Q: The target is a putative transcriptional activator from Rhodobacterales: MRTMFEIAGRAPIFRHVPPPDLERLLQRSSVRQLDRGACVYLQGEEAHSLFVVLEGWVKTYRMTPCGNEAVVGIFTKSDSFGEEAALGNQNFVAGAEAVSQGIVLQIDAQVLTQALSGDMVLCQSVLAGAMESNRCLVEHVEQLKSHTGGQRIADFLISLCGDKSGNCTVILPYDKVLIAAWLGMKPESLSRAFRRLKAYGVTIQKDHAIIESVERLAHYADEDPAESWSAKNDCKAERCIGSN

The starting nanobody, numbered sequentially rather than by an antibody scheme, is: QVQLQESGGGLVQPGGSLRLSCAASGFTVGDYLMSWVRQAPGEGREWVSYIFAKTDSTYYADSVKGRFTIARDNVKNTLYLLMDSLKSDDTAVYYCARSSSDILSVSNFDGLDVWGQGTQVTVSS

Structure prediction before any mutation:
């Protein structure tokens, strides 16, 4: 059995906060159940809260003038979202929507901001989390600009494995259309790339990806001689599936 | 006609076990966020456990984690609290409650719109 505060404590912004101090901070929070498709907040809405995913999946997206959706973040268990707008006393720069049934912890922005003013350990933890999120964004941008579709999928699968090595089996917890949107690909390109990854030890079964060797897949992900600044660094291994 | 009725309380020795039941009428327990809340003599109400609608996701207060289990039976339309390794600090009136919304405050009970009458649990040697 697991408490919601233990799950929230794994979020980068809270990871360095002592558990008793985190529990006191989060006593004023709320738990919110989400059905698939539920709106968490709208683009442009005043940010009065930030969120941690306790269960399920949330996407963030921006709407184009034509009504098309650009996915700008994907969040799962122990990920936080909305904190940059909430802590900056600003409006949300993206909408947030549940892409599965799920549960989020909703944290009042003023409660956190007031706690920050008097607690240096909390400030350092939040800053470390913000810096980690920034590194993950830089990594994602680099992948979008310099990697092939196949390499982006390989990076995505490796990020789901976390720190594991050797054999890894991961759940693909949302549909392939959303994965393709996150990776900047068309759905048919994603399907073709999955088939190609069989040569590198990746097998897709229903909603699972079976990875024979994380090391072999990582070698493929970095294998472009023309990309001199390719992201070979640890950020991919630290579950950089979007934040903000 | 929307009602909750608790049963299964009683006197038990430290280290003992009890199963509390909460029979619901007028609604389906599987459709709502359901809670157990307790109140010790002379103290305020304390959240014990949640079970979320449509999923089996459960959450527990730290004071009962690993000892208590919340469950529901949709056929009988009944919520349960299985209590193991009972301590004297567990002595309280236990209430079953339903959430009126999909948002529930961690530290207060304003989101709980239907309450049972409570059942007494006494842990005493």
């Amino acid at each position: 059995m697991r408490t919601m505060f233990e799950i929230a404590g794994r979020a980068p912004i809270f990871r360095h906060v002592p558990p008793p101090d985190l529990e006191r901070l989060l006593q004023r929070s709320s738990v919110r159940q989400l059905d698939r498709g539920a709106c968490v907040y709208l683009q442009g809405e005043e940010a009065h809260s930030l969120f941690v995913v306790l269960e399920g999946w949330v996407k963030t997206y921006r709407m184009t003038p034509c009504g098309n959706e650009a996915v700008v973040g994907i969040f799962t268990k122990s990920d936080s979202f909305g904190e940059e707008a909430a802590l900056g006393n600003q409006n949300f720069v993206a909408g947030a929507e549940a892409v599965s049934q799920g549960i989020v912890l909703q944290i009042d922005a003023q409660v956190l901001t007031q706690a920050l003013s008097g607690d240096m350990v909390l400030c350092q933890s939040v800053l470390a989390g913000a810096m980690e999120s920034n590194r993950c964004l830089v990594e994602h941008v680099e992948q979008l600009k310099s990697h092939t579709g196949g390499q982006r999928i390989a990076d995505f699968l490796i990020s789901l494995c976390g720190d594991k090595s050797g054999n890894c089996t991961v759940i693909l917890p949302y549909d392939k259309v959303l994965i393709a949107a996150w990776l900047g690909m068309k759905p048919e390109s994603l399907s073709r790339a999955f088939r190609r990854l069989k040569a590198y030890g990746v097998t897709i079964q229903k909603d699972h990806a079976i990875i024979e060797s994380v090391e072999r897949l990582a070698h493929y992900a970095d294998e472009d001689p023309a990309e001199s600044w390719s992201a070979k660094n640890d950020c991919k291994a630290e579950r950089c599936i979007g934040s903000n | 006609q929307v009602q909750l009725q608790e049963s299964g309380g009683g006197l038990v020795q430290p280290g003992g076990s009890l199963r509390l039941s909460c029979a619901a009428s007028g609604f389906t327990v599987g459709d709502y966020l359901m809670s157990w809340v307790r109140q010790a003599p002379g103290e305020g109400r304390e959240w014990v456990s949640y079970i979320f609608a449509k999923t089996d996701s459960t959450y527990y207060a730290d004071s009962v984690k690993g000892r208590f289990t919340i469950a529901r039976d949709n056929v009988k339309n009944t919520l349960y609290l299985l209590m193991d390794s009972l301590k004297s600090d567990d002595t309280a009136v236990y209430y079953c409650a339903r959430s009126s919304s999909d948002i529930l405050s961690v530290s207060n009970f304003d989101g709980l719109d239907v309450w049972g009458q409570g059942t007494q649990v006494t842990v005493s040697s």

A: All structures here are computed, so every effect on binding is a prediction rather than a measurement.

Q: The first candidate is L to W at position 33, in the binder's CDR1, where leucine has no steady contact with the target. Does it bind more tightly or more loosely than the start?

A: More tightly, by prediction, and it becomes the parent for what follows. W33 packs against target V31 and Q33, and binder I103 gains contact with target S30. The large ring probably spans a gap that leucine cannot.

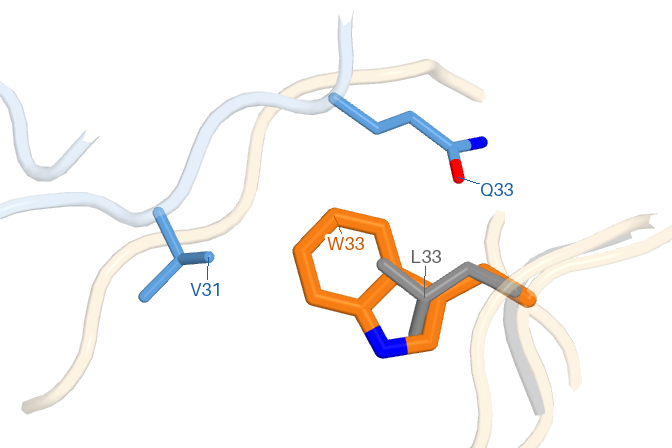
L to W at position 33, with the old side chain gray, the new one orange, and target V31 and Q33 blue. Dashes in these pictures mark polar contacts in a single prediction; the text counts only contacts that most of the models share.

Q: Binder Y50, in CDR2, rests on target M4. Is Y to R at position 50 likely to hurt the interaction?

A: Yes, it is predicted to hurt, so tyrosine stays. The candidate cannot be placed reliably on the target, but a charged side chain is plausibly a poor neighbour for nonpolar methionine.

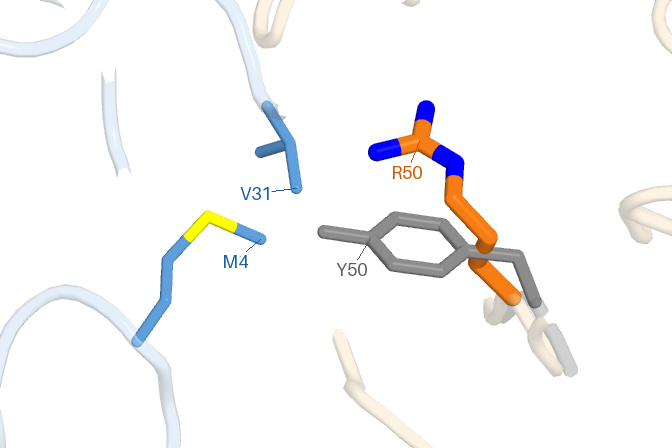
Y to R at position 50, beside target M4 and V31.

Q: Binder Y59, also in CDR2, lies against target T3 and M4. Does Y to N at position 59 reduce binding?

A: Yes, predicted binding falls sharply. The new contacts are uncertain, though asparagine is probably too short and polar to replace the ring's packing.

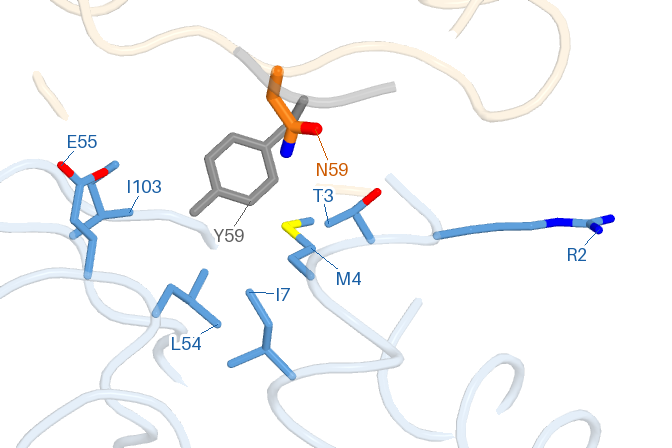
Y to N at position 59, with target residues including T3, M4 and I7.

Q: In CDR3, binder S105 only grazes target S29 and S30. Say whether S to R at position 105 raises binding.

A: It doesn't; computed binding is about flat, and the parent keeps serine. Arginine brushes the same residues just as lightly, suggesting that this side chain contributes little to the interface.

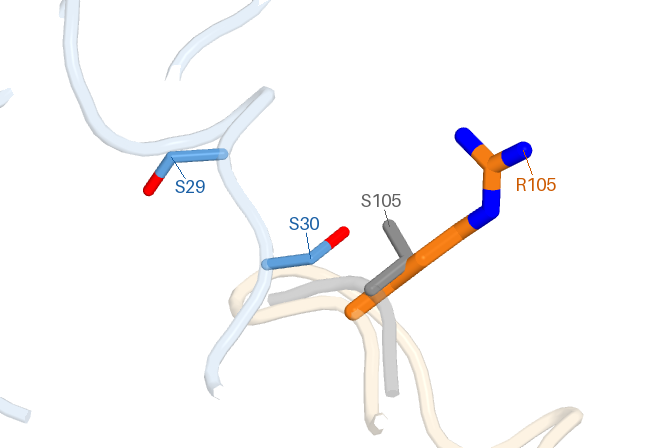
S to R at position 105, near target S29 and S30.

Q: Y to G at position 59 removes the side chain that meets target T3 and M4. Is binding tighter or looser than the parent's?

A: Much looser in the prediction, with no dependable bound arrangement. Glycine presumably leaves that surface uncovered and may also make the binder's backbone more flexible.

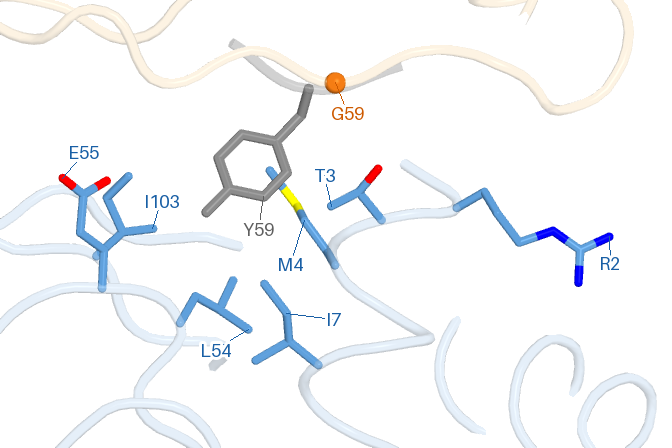
Y to G at position 59, with target T3, M4, L54 and their neighbours.

Q: Y to R at position 59 puts a long side chain in place of that same ring on target T3 and M4. Is it likely to hurt?

A: Yes, the expected loss is large, and tyrosine remains. Where arginine would sit is unclear. Taken with asparagine and glycine, it suggests that this spot needs nonpolar bulk, which length alone does not supply.

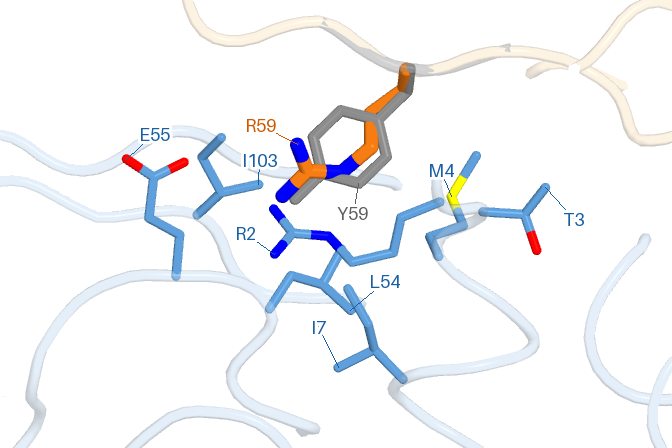
Y to R at position 59, laid onto the parent's pose, with target residues including T3, M4 and E55.

Q: Binder L104, in CDR3, forms a backbone-to-backbone hydrogen bond with target V31. Does L to F at position 104 reduce binding?

A: Yes, modelled binding drops steeply, and no trustworthy pose emerges. A backbone bond does not itself explain a side-chain preference, but the larger, rigid ring may keep the chains from pairing closely.

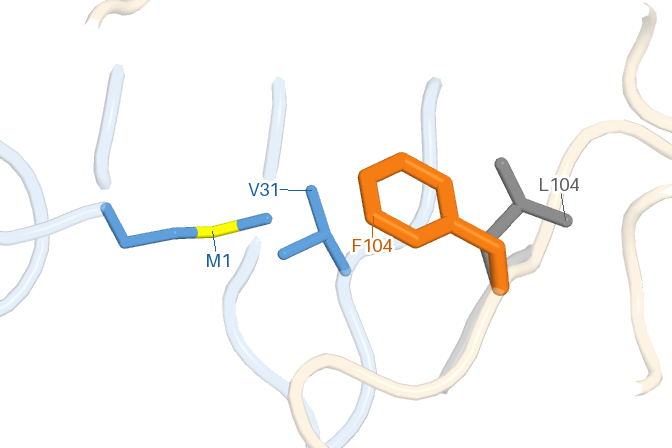
L to F at position 104, near target M1 and V31.

Q: Take the same leucine, bonded through its backbone to target V31. Say whether L to I at position 104 raises binding.

A: It doesn't; predicted binding is roughly level, so leucine stays. Isoleucine preserves the backbone bond, consistent with a site that accommodates aliphatic side chains of this size.

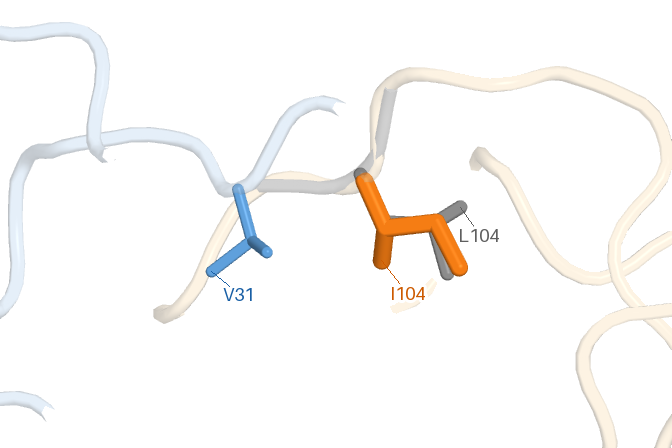
L to I at position 104, beside target V31.

Q: Binder D102, in CDR3, packs against target Q33, and their backbones share a hydrogen bond. Does D to N at position 102 bind more tightly or more loosely?

A: Far more tightly, by prediction, and this candidate becomes the parent, carrying W33 with it. N102 keeps the backbone pairing and, in place of the packing contact, makes a further hydrogen bond to the backbone of target Q33. Asparagine's amide can donate a hydrogen bond to a carbonyl, whereas charged aspartate cannot. That may explain so large an effect with almost no change in size.

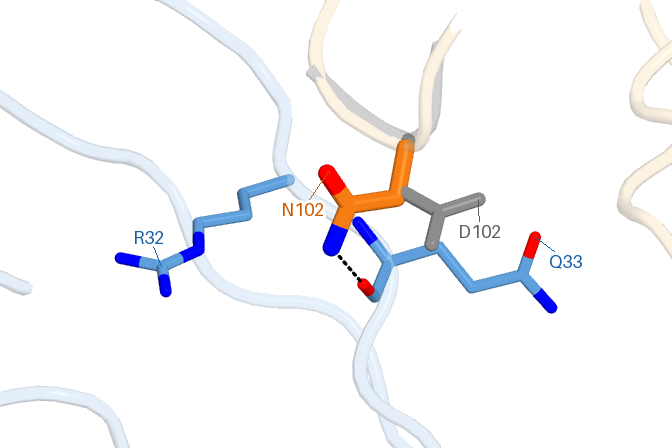
D to N at position 102, with target R32 and Q33.

Q: In this parent, binder Y50 only brushes target M1, M4 and V31. Is Y to I at position 50 likely to hurt?

A: Yes, predicted binding weakens, and the mutation is dropped. I50 keeps just a glancing contact with target M4. Elsewhere, binder W33 gains packing on target R32 and a hydrogen bond to Q33, and binder F52 reaches target M4. Those gains don't explain the loss; perhaps a ring at position 50 helps shape the binding surface.

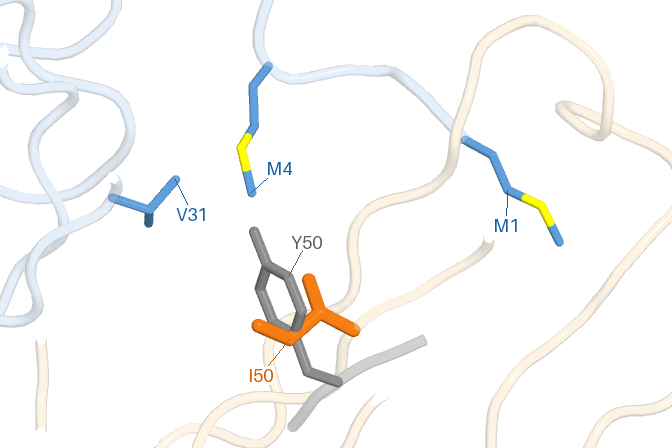
Y to I at position 50, with target M1, M4 and V31.

Q: Binder Y59 now rests on target M4. Does Y to F at position 59 reduce binding?

A: No, it increases computed binding, and F59 joins W33 and N102 in the parent. The ring packs against target M4, I7, L54 and I103. In the binder's framework, W47 gains contact with target M4, while D62 meets target T3 and comes near the like-charged E23. Losing the hydroxyl probably lets the ring settle into a hydrophobic patch, which also fits the losses with asparagine, glycine and arginine.

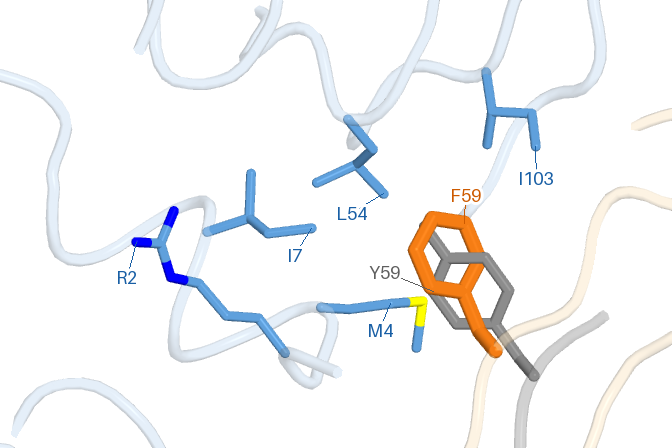
Y to F at position 59, with target residues including M4, I7, L54 and I103.

Q: Binder F52, in CDR2, covers target V31, Q33 and I103. Say whether F to L at position 52 raises binding.

A: It doesn't; it greatly lowers predicted binding, so phenylalanine stays. The candidate's placement is unresolved. Since leucine is hydrophobic too, the ring's broad, flat shape is probably what matters.

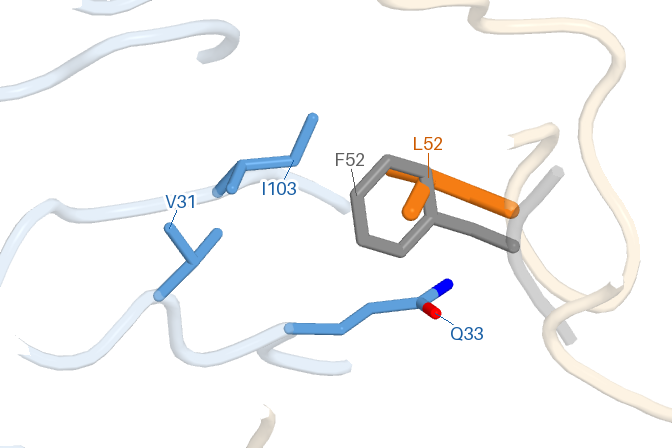
F to L at position 52, with target V31, Q33 and I103.

Q: Binder Y50 now lies against target M4 and V31. With Y to W at position 50, is binding tighter or looser?

A: Neither; it is expected to bind about as well, and the parent is unchanged. W50 packs against target V31 but no longer M4, and binder V106 loses contact with target F5. Set beside arginine and isoleucine, this suggests a preference for an aromatic ring, with no reward for a larger one.

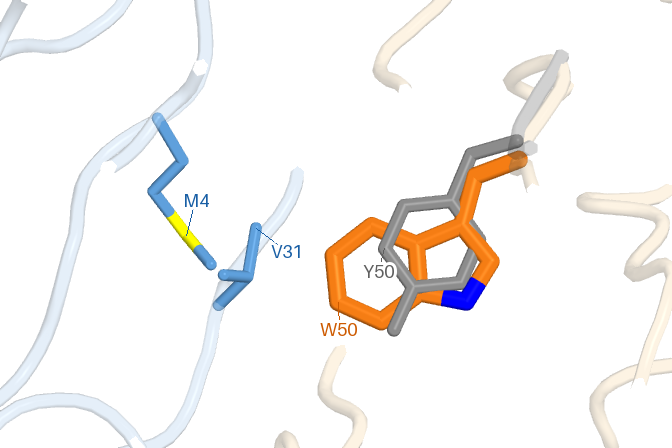
Y to W at position 50, beside target M4 and V31.

Q: The binder's own I103, in CDR3, sits against target S30 and R32. Is I to L at position 103 likely to hurt?

A: No, the modelled interaction stays about the same, and isoleucine is retained. Leucine touches the same residues, so the exact branching seems unimportant.

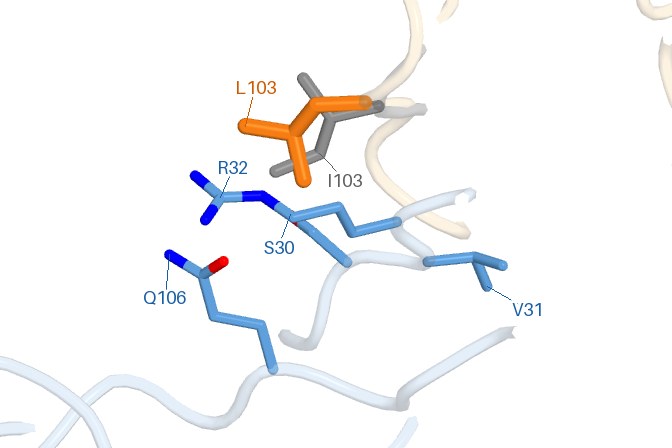
I to L at position 103 of the binder, with target S30, V31, R32 and Q106.

Q: Binder W33 packs against target V31 and Q33. Does W to Y at position 33 reduce binding?

A: Yes, predicted binding is much weaker, so tryptophan stays. No reliable structure shows the new contacts. Tyrosine, like the original leucine, may be too small to fill the space.

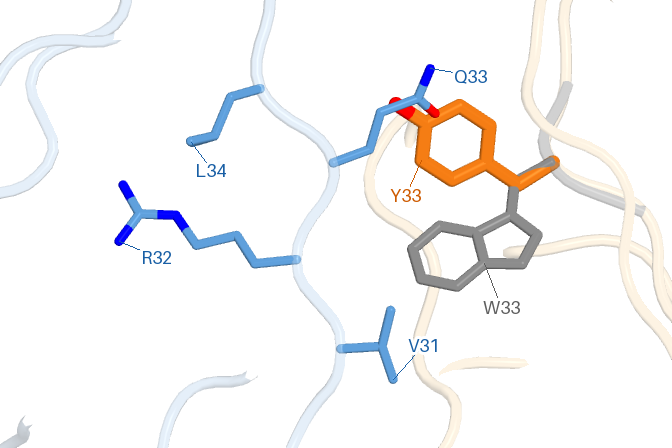
W to Y at position 33, laid onto the parent's pose, with target V31, R32, Q33 and L34.

Q: Binder T55, in CDR2, leans on target Q101. Say whether T to S at position 55 raises binding.

A: It doesn't; computed binding hardly moves, and threonine is kept. Serine only skims target Q33 and Q101, suggesting that threonine's extra methyl group adds little.

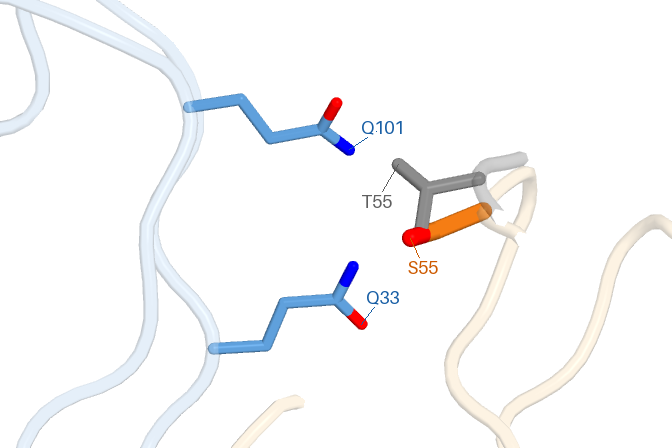
T to S at position 55, near target Q33 and Q101.

Q: Which design comes out best overall?

A: The one combining L to W at position 33, Y to F at position 59 and D to N at position 102. Its interface is confidently modelled, and it is predicted to bind far better than the start: QVQLQESGGGLVQPGGSLRLSCAASGFTVGDYWMSWVRQAPGEGREWVSYIFAKTDSTFYADSVKGRFTIARDNVKNTLYLLMDSLKSDDTAVYYCARSSSNILSVSNFDGLDVWGQGTQVTVSS

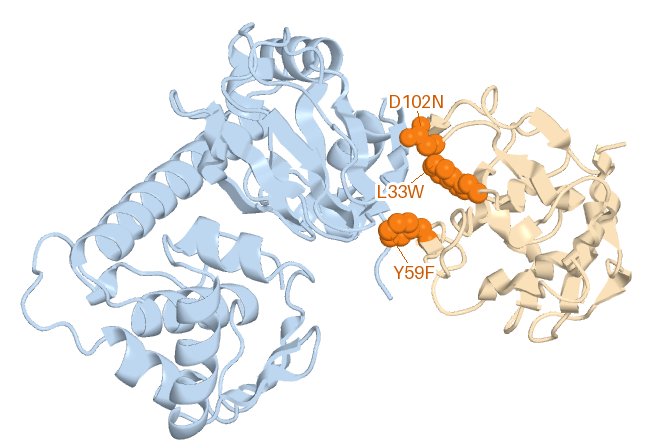
The whole final complex, with the target pale blue, the binder pale orange, and side chains that differ from the start as orange spheres.

Q: What does this target want from a binder?

A: The predictions favor well-fitted aromatic rings on neighbouring patches. Binder W33 and F52 cover target V31 and Q33, while binder F59 meets the hydrophobic group of target M4, I7, L54 and I103. Binder Y50 links the patches by touching target M4 and V31, though tryptophan serves about as well there.

They also favor a CDR3 whose backbone pairs with the target's strand and adjoining loop: binder N102, L104 and V106 bond to target Q33, V31 and S29, respectively. Position 102 does better with a neutral amide that can donate a hydrogen bond, and position 104 suits leucine or isoleucine. Binder positions 55, 103 and 105 tolerate the mutations tried.

The changes to avoid, as modelled, are smaller side chains at binder positions 33 and 52, loss of the ring at 50 or 59, aspartate at 102, and a bulky ring at 104.